# A nanobody at a leucine-bearing loop

A leucine at the start of a short, otherwise polar loop marked this site, offering a hydrophobic side chain and a backbone available for hydrogen bonding. It belonged to a carboxypeptidase regulatory-like domain-containing protein from a Myxococcales bacterium. All structures and effects described here came from computation, with nothing measured in the laboratory.

Target: MSQRSKQRRGGAPQRRSRRWLLMTLGSAFLAVGCLSPTLPLPPPDKPDVEGPDQDGYVTLSGWVPAYSLAQALNLRTGEIAGQVTDASGRYEFKLRAEMGDDCVFWFDDDTERSPSVRFEIR

Starting nanobody: EVQLVESGGGLVQAGGSLRLSCAASGFTDRILVMYWYRQAPGKEREWVAAILDNGNTNYADSVKGRFTISRDNSKNTVYLQMNSLKPEDTAVYYCNVLTESADGIYDEYWGQGTQVTVSS

Predicted complex (target, then binder):
């Protein structure tokens, strides 16, 4: 399960969005406990941003659903960082970034990936 | 079908120039960023340059002032002009594209790479 959210720089050979395709199959199998097979995950709120610090890292924090992998990508460099949340859903992790960088943020649970939210380092 | 096709690699003497191209076709989602990466033998793949959908560019320190990334928005083609080439620039150069779907999902696509060899 953890391999879905691996580092995007230098490692990713091909597009991997397979879970999104499963969501589009929609109503075909109703035994999963609801009328739609899964409800789409909502996009997260934008992270709170502190920094950058002296080493060039920002600290991203906020909340996503419990036991989710929260991830951010710096669009300028292609670097990714993340953290699996505990029961509280609180995340706090560092990402290399400079002021003015555009980043994206999302989370994954065991079954699907949320829509992303774009934000700027300010 | 999505395709990324790099071209323009080859053998060049140190101090020379090459221009790489990456033609992106078959994309239905919005292209947010086009990148160049490179990988030298026995090394990890490293980021070289990026051009965002708003036209902003950025470069790794090792190539600033020598390399220029540019984009033809009408063709979804990204270029890398490489000047003052050094033997240390020898690598396979990869095009990488990040897209955003209508539902806000980001996907990453890689080309197959083009070899650049800089002889001393």
């Amino acid at each position: 399960m953890s391999q879905r959210s691996k580092q995007r720089r230098g490692g990713a050979p091909q597009r991997r969005s397979r879970r999104w395709l499963l969501m589009t199959l929609g109503s075909a199998f109703l035994a999963v406990g609801c009328l739609s097979p899964t409800l789409p995950l909502p996009p997260p709120d934008k992270p709170d941003v502190e920094g950058p610090d002296q080493d060039g890292y920002v600290t991203l924090s906020g909340w996503v659903p419990a036991y989710s992998l929260a991830q951010a990508l710096n669009l300028r460099t292609g670097e990714i960082a993340g953290q699996v949340t505990d029961a509280s859903g609180r995340y706090e992790f560092k990402l290399r970034a400079e002021m003015g960088d555009d980043c994206v943020f999302w989370f994954d649970d065991d079954t699907e990936r949320s829509p992303s939210v774009r934000f700027e380092i300010r | 079908e999505v395709q990324l096709v790099e071209s323009g690699g080859g053998l060049v003497q140190a101090g020379g120039s090459l221009r790489l191209s990456c033609a992106a076709s078959g994309f239905t989602d919005r292209i947010l960023v086009m990148y160049w990466y490179r990988q030298a033998p026995g090394k990890e793949r490293e980021w070289v340059a990026a051009i965002l959908d708003n036209g902003n560019t950025n470069y790794a320190d090792s190539v600033k002032g020598r390399f220029t990334i540019s984009r033809d928005n009408s063709k979804n083609t990204v270029y890398l002009q490489m000047n003052s080439l050094k033997p240390e620039d020898t690598a396979v150069y990869y095009c990488n594209v990040l897209t955003e779907s209508a539902d806000g999902i980001y996907d990453e696509y890689w080309g197959q790479g083009t070899q650049v060899t800089v002889s001393s």

Numbering runs sequentially along each chain. Initially, binder V33, Y35, Y37, W47 and N58 gathered around that leucine, target L75, and its neighbours R76, T77 and G78. The binder's CDR3 loop reached target L73, V104, R113 and S116. Each mutant was compared with the parent sequence, the best design up to that point.

## Mutant 1

The predicted effect of A50->Q/D107->E was negative. Binder A50 in CDR2 had grazed target R76, and D107 in CDR3 had brushed target R15 and R113. Longer polar side chains might have reached these arginines, but the mutant could not be placed reliably on the target, leaving the loss unexplained.

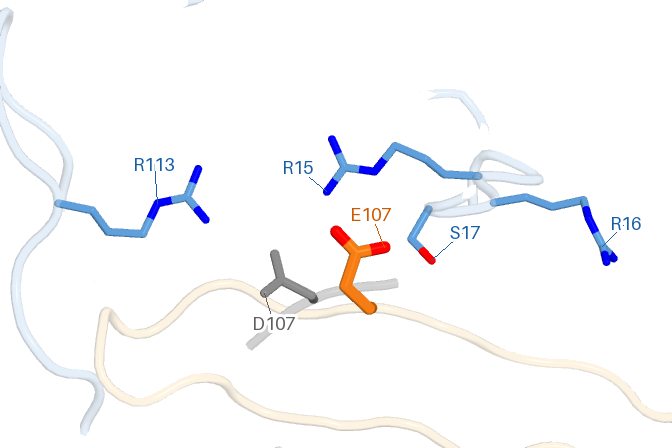
D107->E near target R15 and R113, with the old side chain gray, the new one orange and target residues blue. Here and below, any dashes link polar atoms that lie close in one sampled model; only those that persist from model to model count as bonds in the text.

## Mutant 2

V33->Y/Y109->I also had a negative predicted effect. Binder V33 in CDR1 had rested against target L75, whereas Y109 in CDR3 had no lasting partner. No dependable complex emerged; a tyrosine ring may have been too bulky beside the leucine.

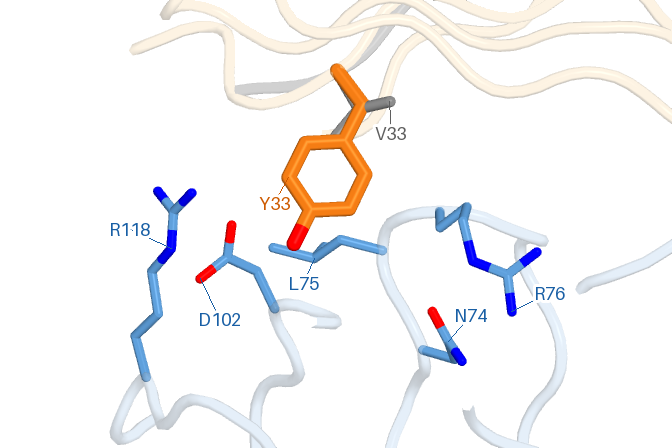
V33->Y overlaid on the parent pose, near target N74, L75 and R76.

## Mutant 3

For A50->Q/D53->Y, the prediction was again negative, and the binding arrangement was uncertain. Binder D53 in CDR2 had made no consistent target contact. With glutamine 50 now in two poorer mutants, crowding near target R76 was plausible, though neither isolated that swap.

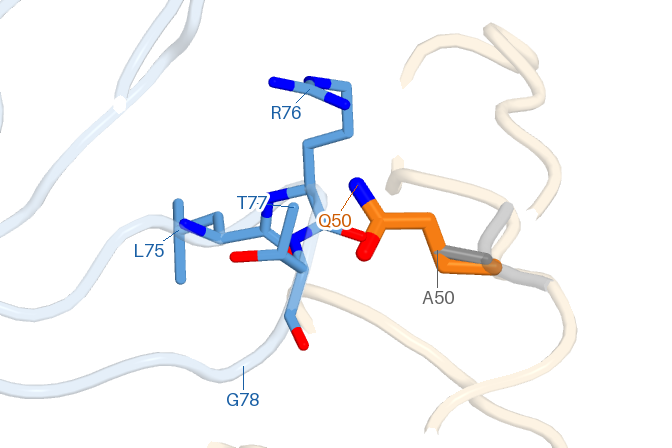
A50->Q overlaid on the parent pose, beside target L75 through G78.

## Mutant 4

V33->L/L52->V/E108->G gave a negative predicted effect. It enlarged the binder side chain against target L75, shortened L52 in CDR2, which had skimmed target L75, R76, D102 and R118, and removed the non-contacting glutamate from CDR3. Glycine may have loosened that loop, but without a trustworthy model the causes were inseparable.

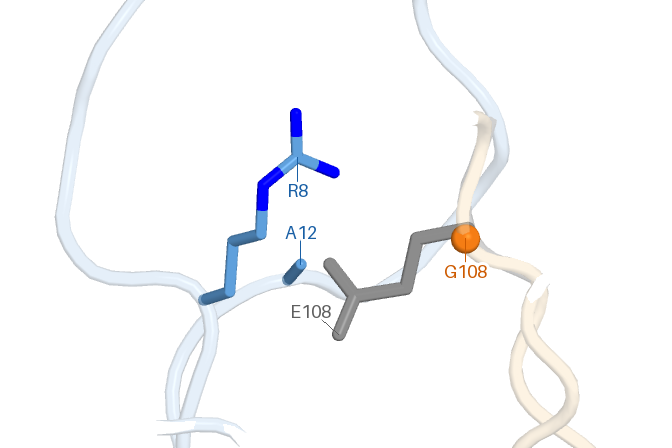
E108->G overlaid on the parent pose, with target R8 and A12.

## Mutant 5

The computed effect of Y106->H/Y109->K was negative. Binder Y106 had lain against target V104 and S116, its backbone hydrogen-bonded to target R113. The mutant's placement was unresolved. Histidine offers less hydrophobic surface, and lysine added positive charge facing an arginine-rich target; either might have hurt.

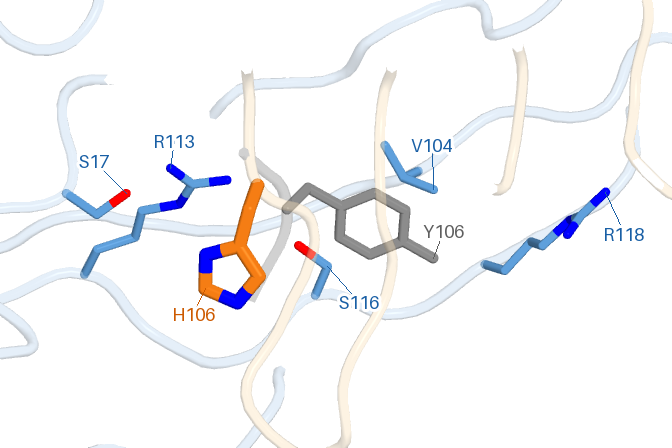
Y106->H overlaid on the parent pose, among target V104, R113 and S116.

## Mutant 6

Y35->R/D53->E/L98->F came out negative in the prediction, with no credible binding geometry. Binder Y35 in CDR1 had hydrogen-bonded to the target L75 backbone while touching L75, T77 and G78, and L98 in CDR3 had met target L73. A flexible, charged arginine probably substituted poorly for the ring, although phenylalanine could also have crowded L73.

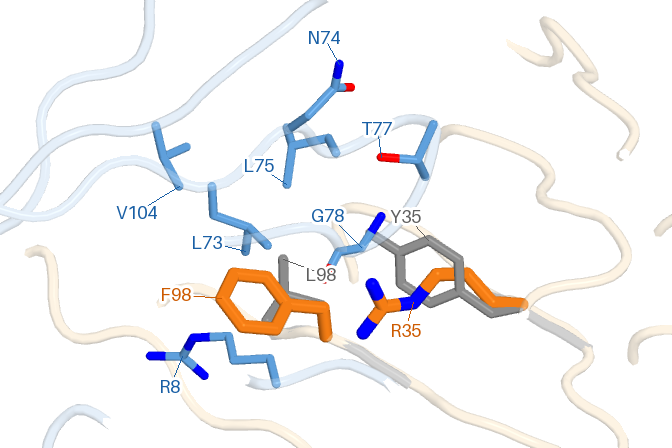
Y35->R/L98->F overlaid on the parent pose, near target L73, L75, T77 and G78.

## Mutant 7

A negative predicted effect followed N54->I/G104->M. Binder N54 in CDR2 had lacked a regular partner, and G104 in CDR3 had only brushed target P115 and S116. Both swaps added hydrophobic bulk, but those sparse contacts did not explain why the mutant lacked a well-defined position.

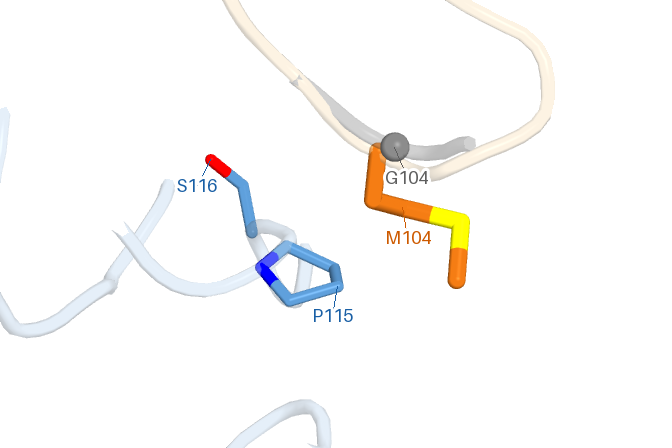
G104->M overlaid on the parent pose, beside target P115 and S116.

## Mutant 8

With L32->W/L52->F/D107->F, the predicted effect was negative. All three binder positions had lightly touched target arginines, including L32 in CDR1 near R118. Aromatic rings can stack on arginine, but no convincing complex formed here, perhaps because of their combined bulk or the lost negative charge.

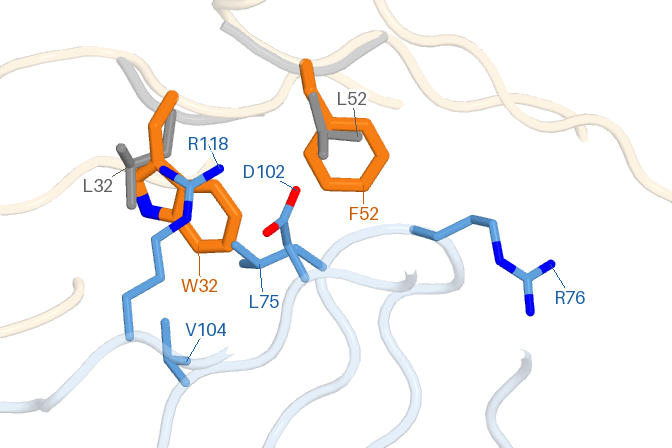
L32->W/L52->F overlaid on the parent pose, near target L75, R76, D102 and R118.

## Mutant 9

N58->Y/I105->Y had a positive predicted effect and became the parent sequence. In CDR2, binder Y58 lay against target R76, as asparagine had. In CDR3, I105 had touched only target R113, whereas Y105 spread across R113, S114 and P115 and hydrogen-bonded to the R113 backbone. A broad ring with a hydroxyl plausibly suited this polar loop, though the swaps were not separated. The binder also shifted, bringing L52 onto target L75 and drawing W47 away from target R76.

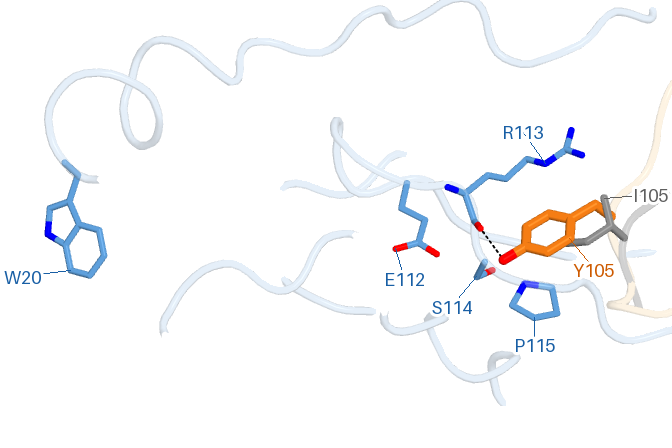
I105->Y alongside target R113, S114 and P115.

## Mutant 10

The predicted effect of Y35->Q/D103->L was strongly negative, and no reliable pose remained. In the new parent, binder Y35 had contacted target R4 and G78 and still bonded to the L75 backbone; D103 in CDR3 had merely grazed target P115. Glutamine can donate a hydrogen bond, but like arginine earlier, it probably could not replace tyrosine's flat surface.

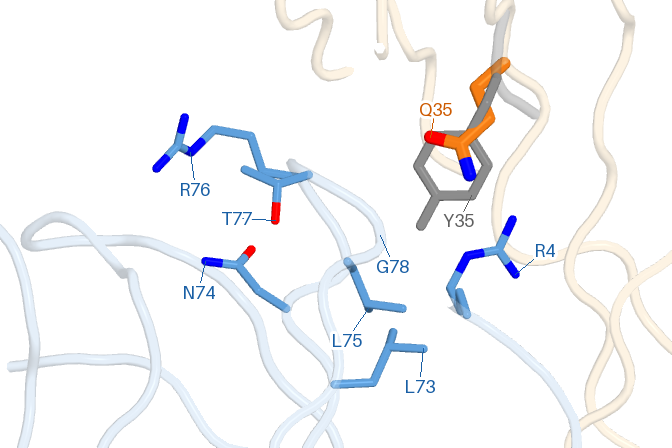
Y35->Q overlaid on the parent pose, near target R4, L75 and G78.

## Mutant 11

L52->M/G104->L/Y106->D was likewise strongly negative in its computed effect. Binder L52 had leaned on target L75, the G104 backbone had bonded to target S116, and Y106 had covered target V104 and S116. The mutant's contacts could not be established, but a charged aspartate seemed a poor partner for the valine.

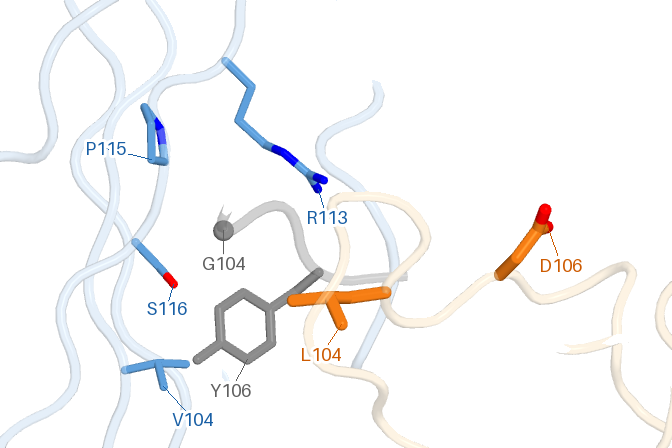
Y106->D/G104->L overlaid on the parent pose, near target V104, R113, P115 and S116.

## Mutant 12

For R30->K/L52->R/D107->E, the predicted effect was strongly positive, making this the parent sequence. Binder R30 in CDR1 had sat near the like-charged target R118, while K30 stayed clear. R52 traded contact with target L75 for a salt bridge to target D102, though it too approached R118. E107 formed a salt bridge with target R113 that the shorter aspartate had lacked.

As the pose moved, binder E100 replaced D53 as the salt-bridge partner of target R118, and Y106 hydrogen-bonded to that arginine. Binder W47 regained target R76, while G104 lost one bond to target S116. Better charge pairing probably helped, but D107->E had also appeared in mutant 1, so it was no guarantee of improvement.

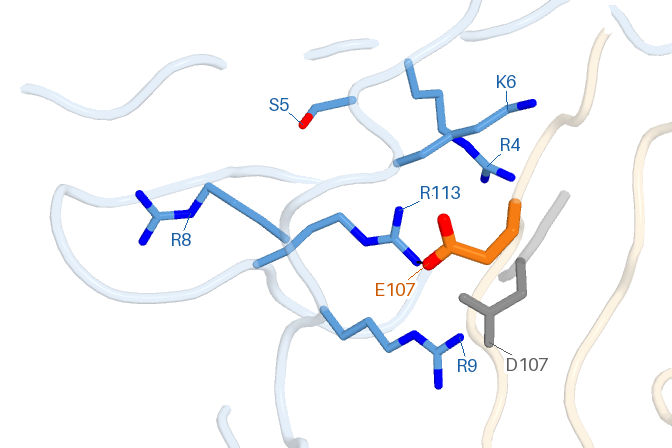
D107->E with target R113 and the N-terminal residues R4, S5 and K6.

## Mutant 13

V33->Y/E100->Y had a sharply negative predicted effect, leaving the binder's position in doubt. It removed the CDR3 glutamate paired with target R118 and again put a ring at binder position 33, where valine now only skimmed target L75. Lost charge pairing, crowding or both could have been responsible.

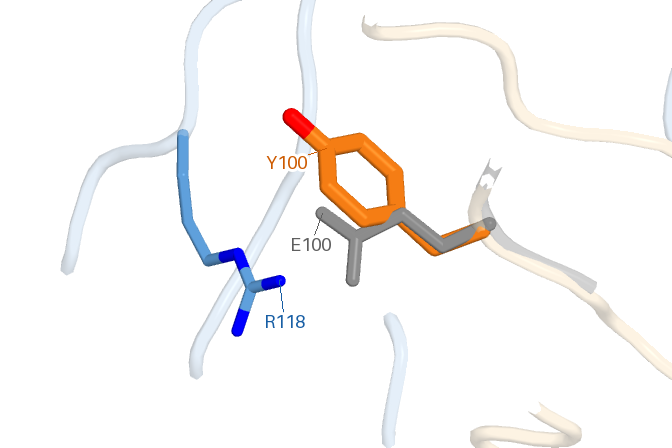
E100->Y overlaid on the parent pose, beside target R118.

## Mutant 14

The predicted effect of Y58->N/G104->E was neutral, and the parent sequence was retained. Despite a shift in pose, binder N58 still met target R76. E104 kept the backbone pairing with target S116 and added another bond through its own backbone. Glycine was therefore not essential, and the result hinted that Y105 had mattered more than Y58 in mutant 9.

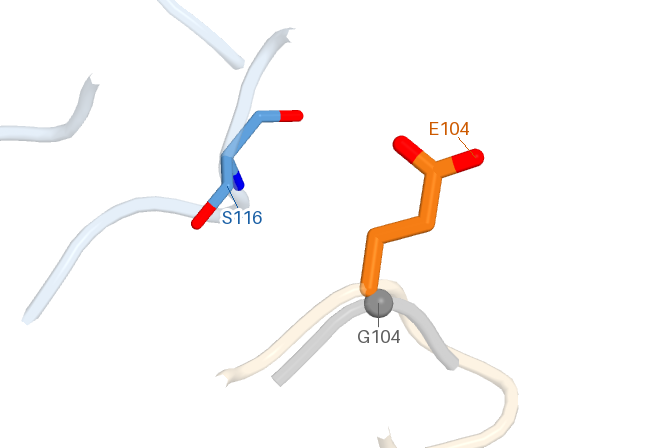
G104->E beside target S116.

## Mutant 15

V33->N/R52->L yielded a positive predicted effect and was carried forward. Where valine had skimmed target L75, binder N33 hydrogen-bonded to its backbone. A compact polar group apparently suited this position better than the leucine or tyrosine tried earlier. Restoring L52 sacrificed the salt bridge to target D102 but removed a positive charge near target R118, leaving light contact with L75 and R76, so either swap could have helped.

The binder shifted again and its Y106 reached target L73. Meanwhile, binder L32, W47 and E100 lost their respective contacts with target L75, R76 and R118.

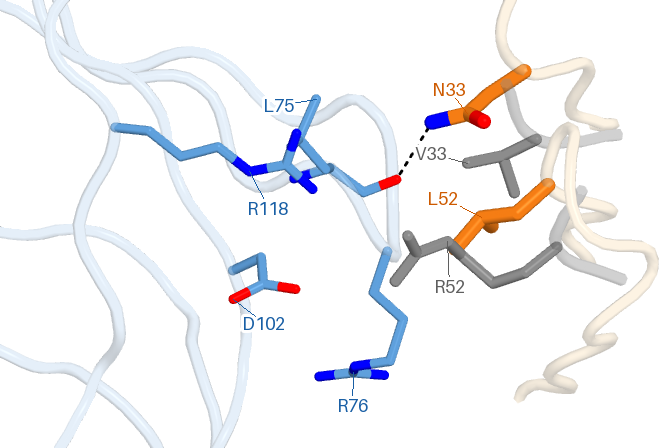
R52->L/V33->N near target L75, R76, D102 and R118.

## What the target wanted

Mutant 15 was the best overall, carrying R30->K/V33->N/N58->Y/I105->Y/D107->E. It was predicted to be far better than the start, with moderate confidence in its modelled interface.

Final nanobody: EVQLVESGGGLVQAGGSLRLSCAASGFTDKILNMYWYRQAPGKEREWVAAILDNGNTYYADSVKGRFTISRDNSKNTVYLQMNSLKPEDTAVYYCNVLTESADGYYEEYWGQGTQVTVSS

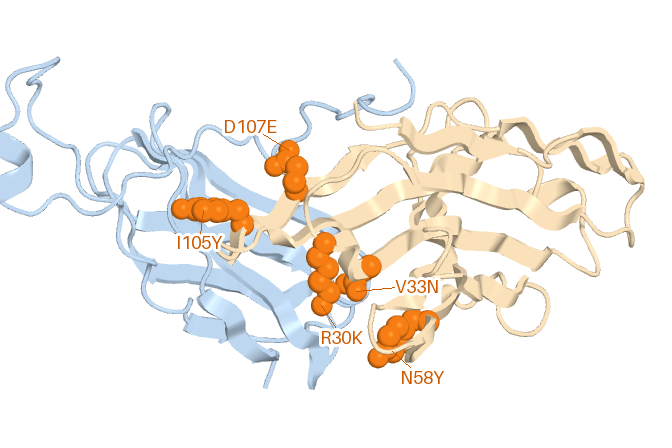
The final complex, with the target pale blue, the binder pale orange and side chains differing from the start as orange spheres.

The predictions favored hydrogen bonds to the target's loop backbone: a compact amide at binder 33 and tyrosine at 35 for L75, and framework Y37 for T77. Binder W47 lay against target T77, and either tyrosine or asparagine at 58 met target R76.

In CDR3, they favored leucine at 98 against target L73, tyrosine at 105 along target R113 through P115, tyrosine at 106 over target L73, V104 and S116, and glutamate at 107 opposite target R113. Binder 104 engaged target S116 through its backbone and tolerated glycine or glutamate.

Although these swaps were never tested singly, the predictions argued against replacing binder Y35 or Y106, or placing larger hydrophobic residues at 33, glutamine at 50, or methionine or leucine at 104.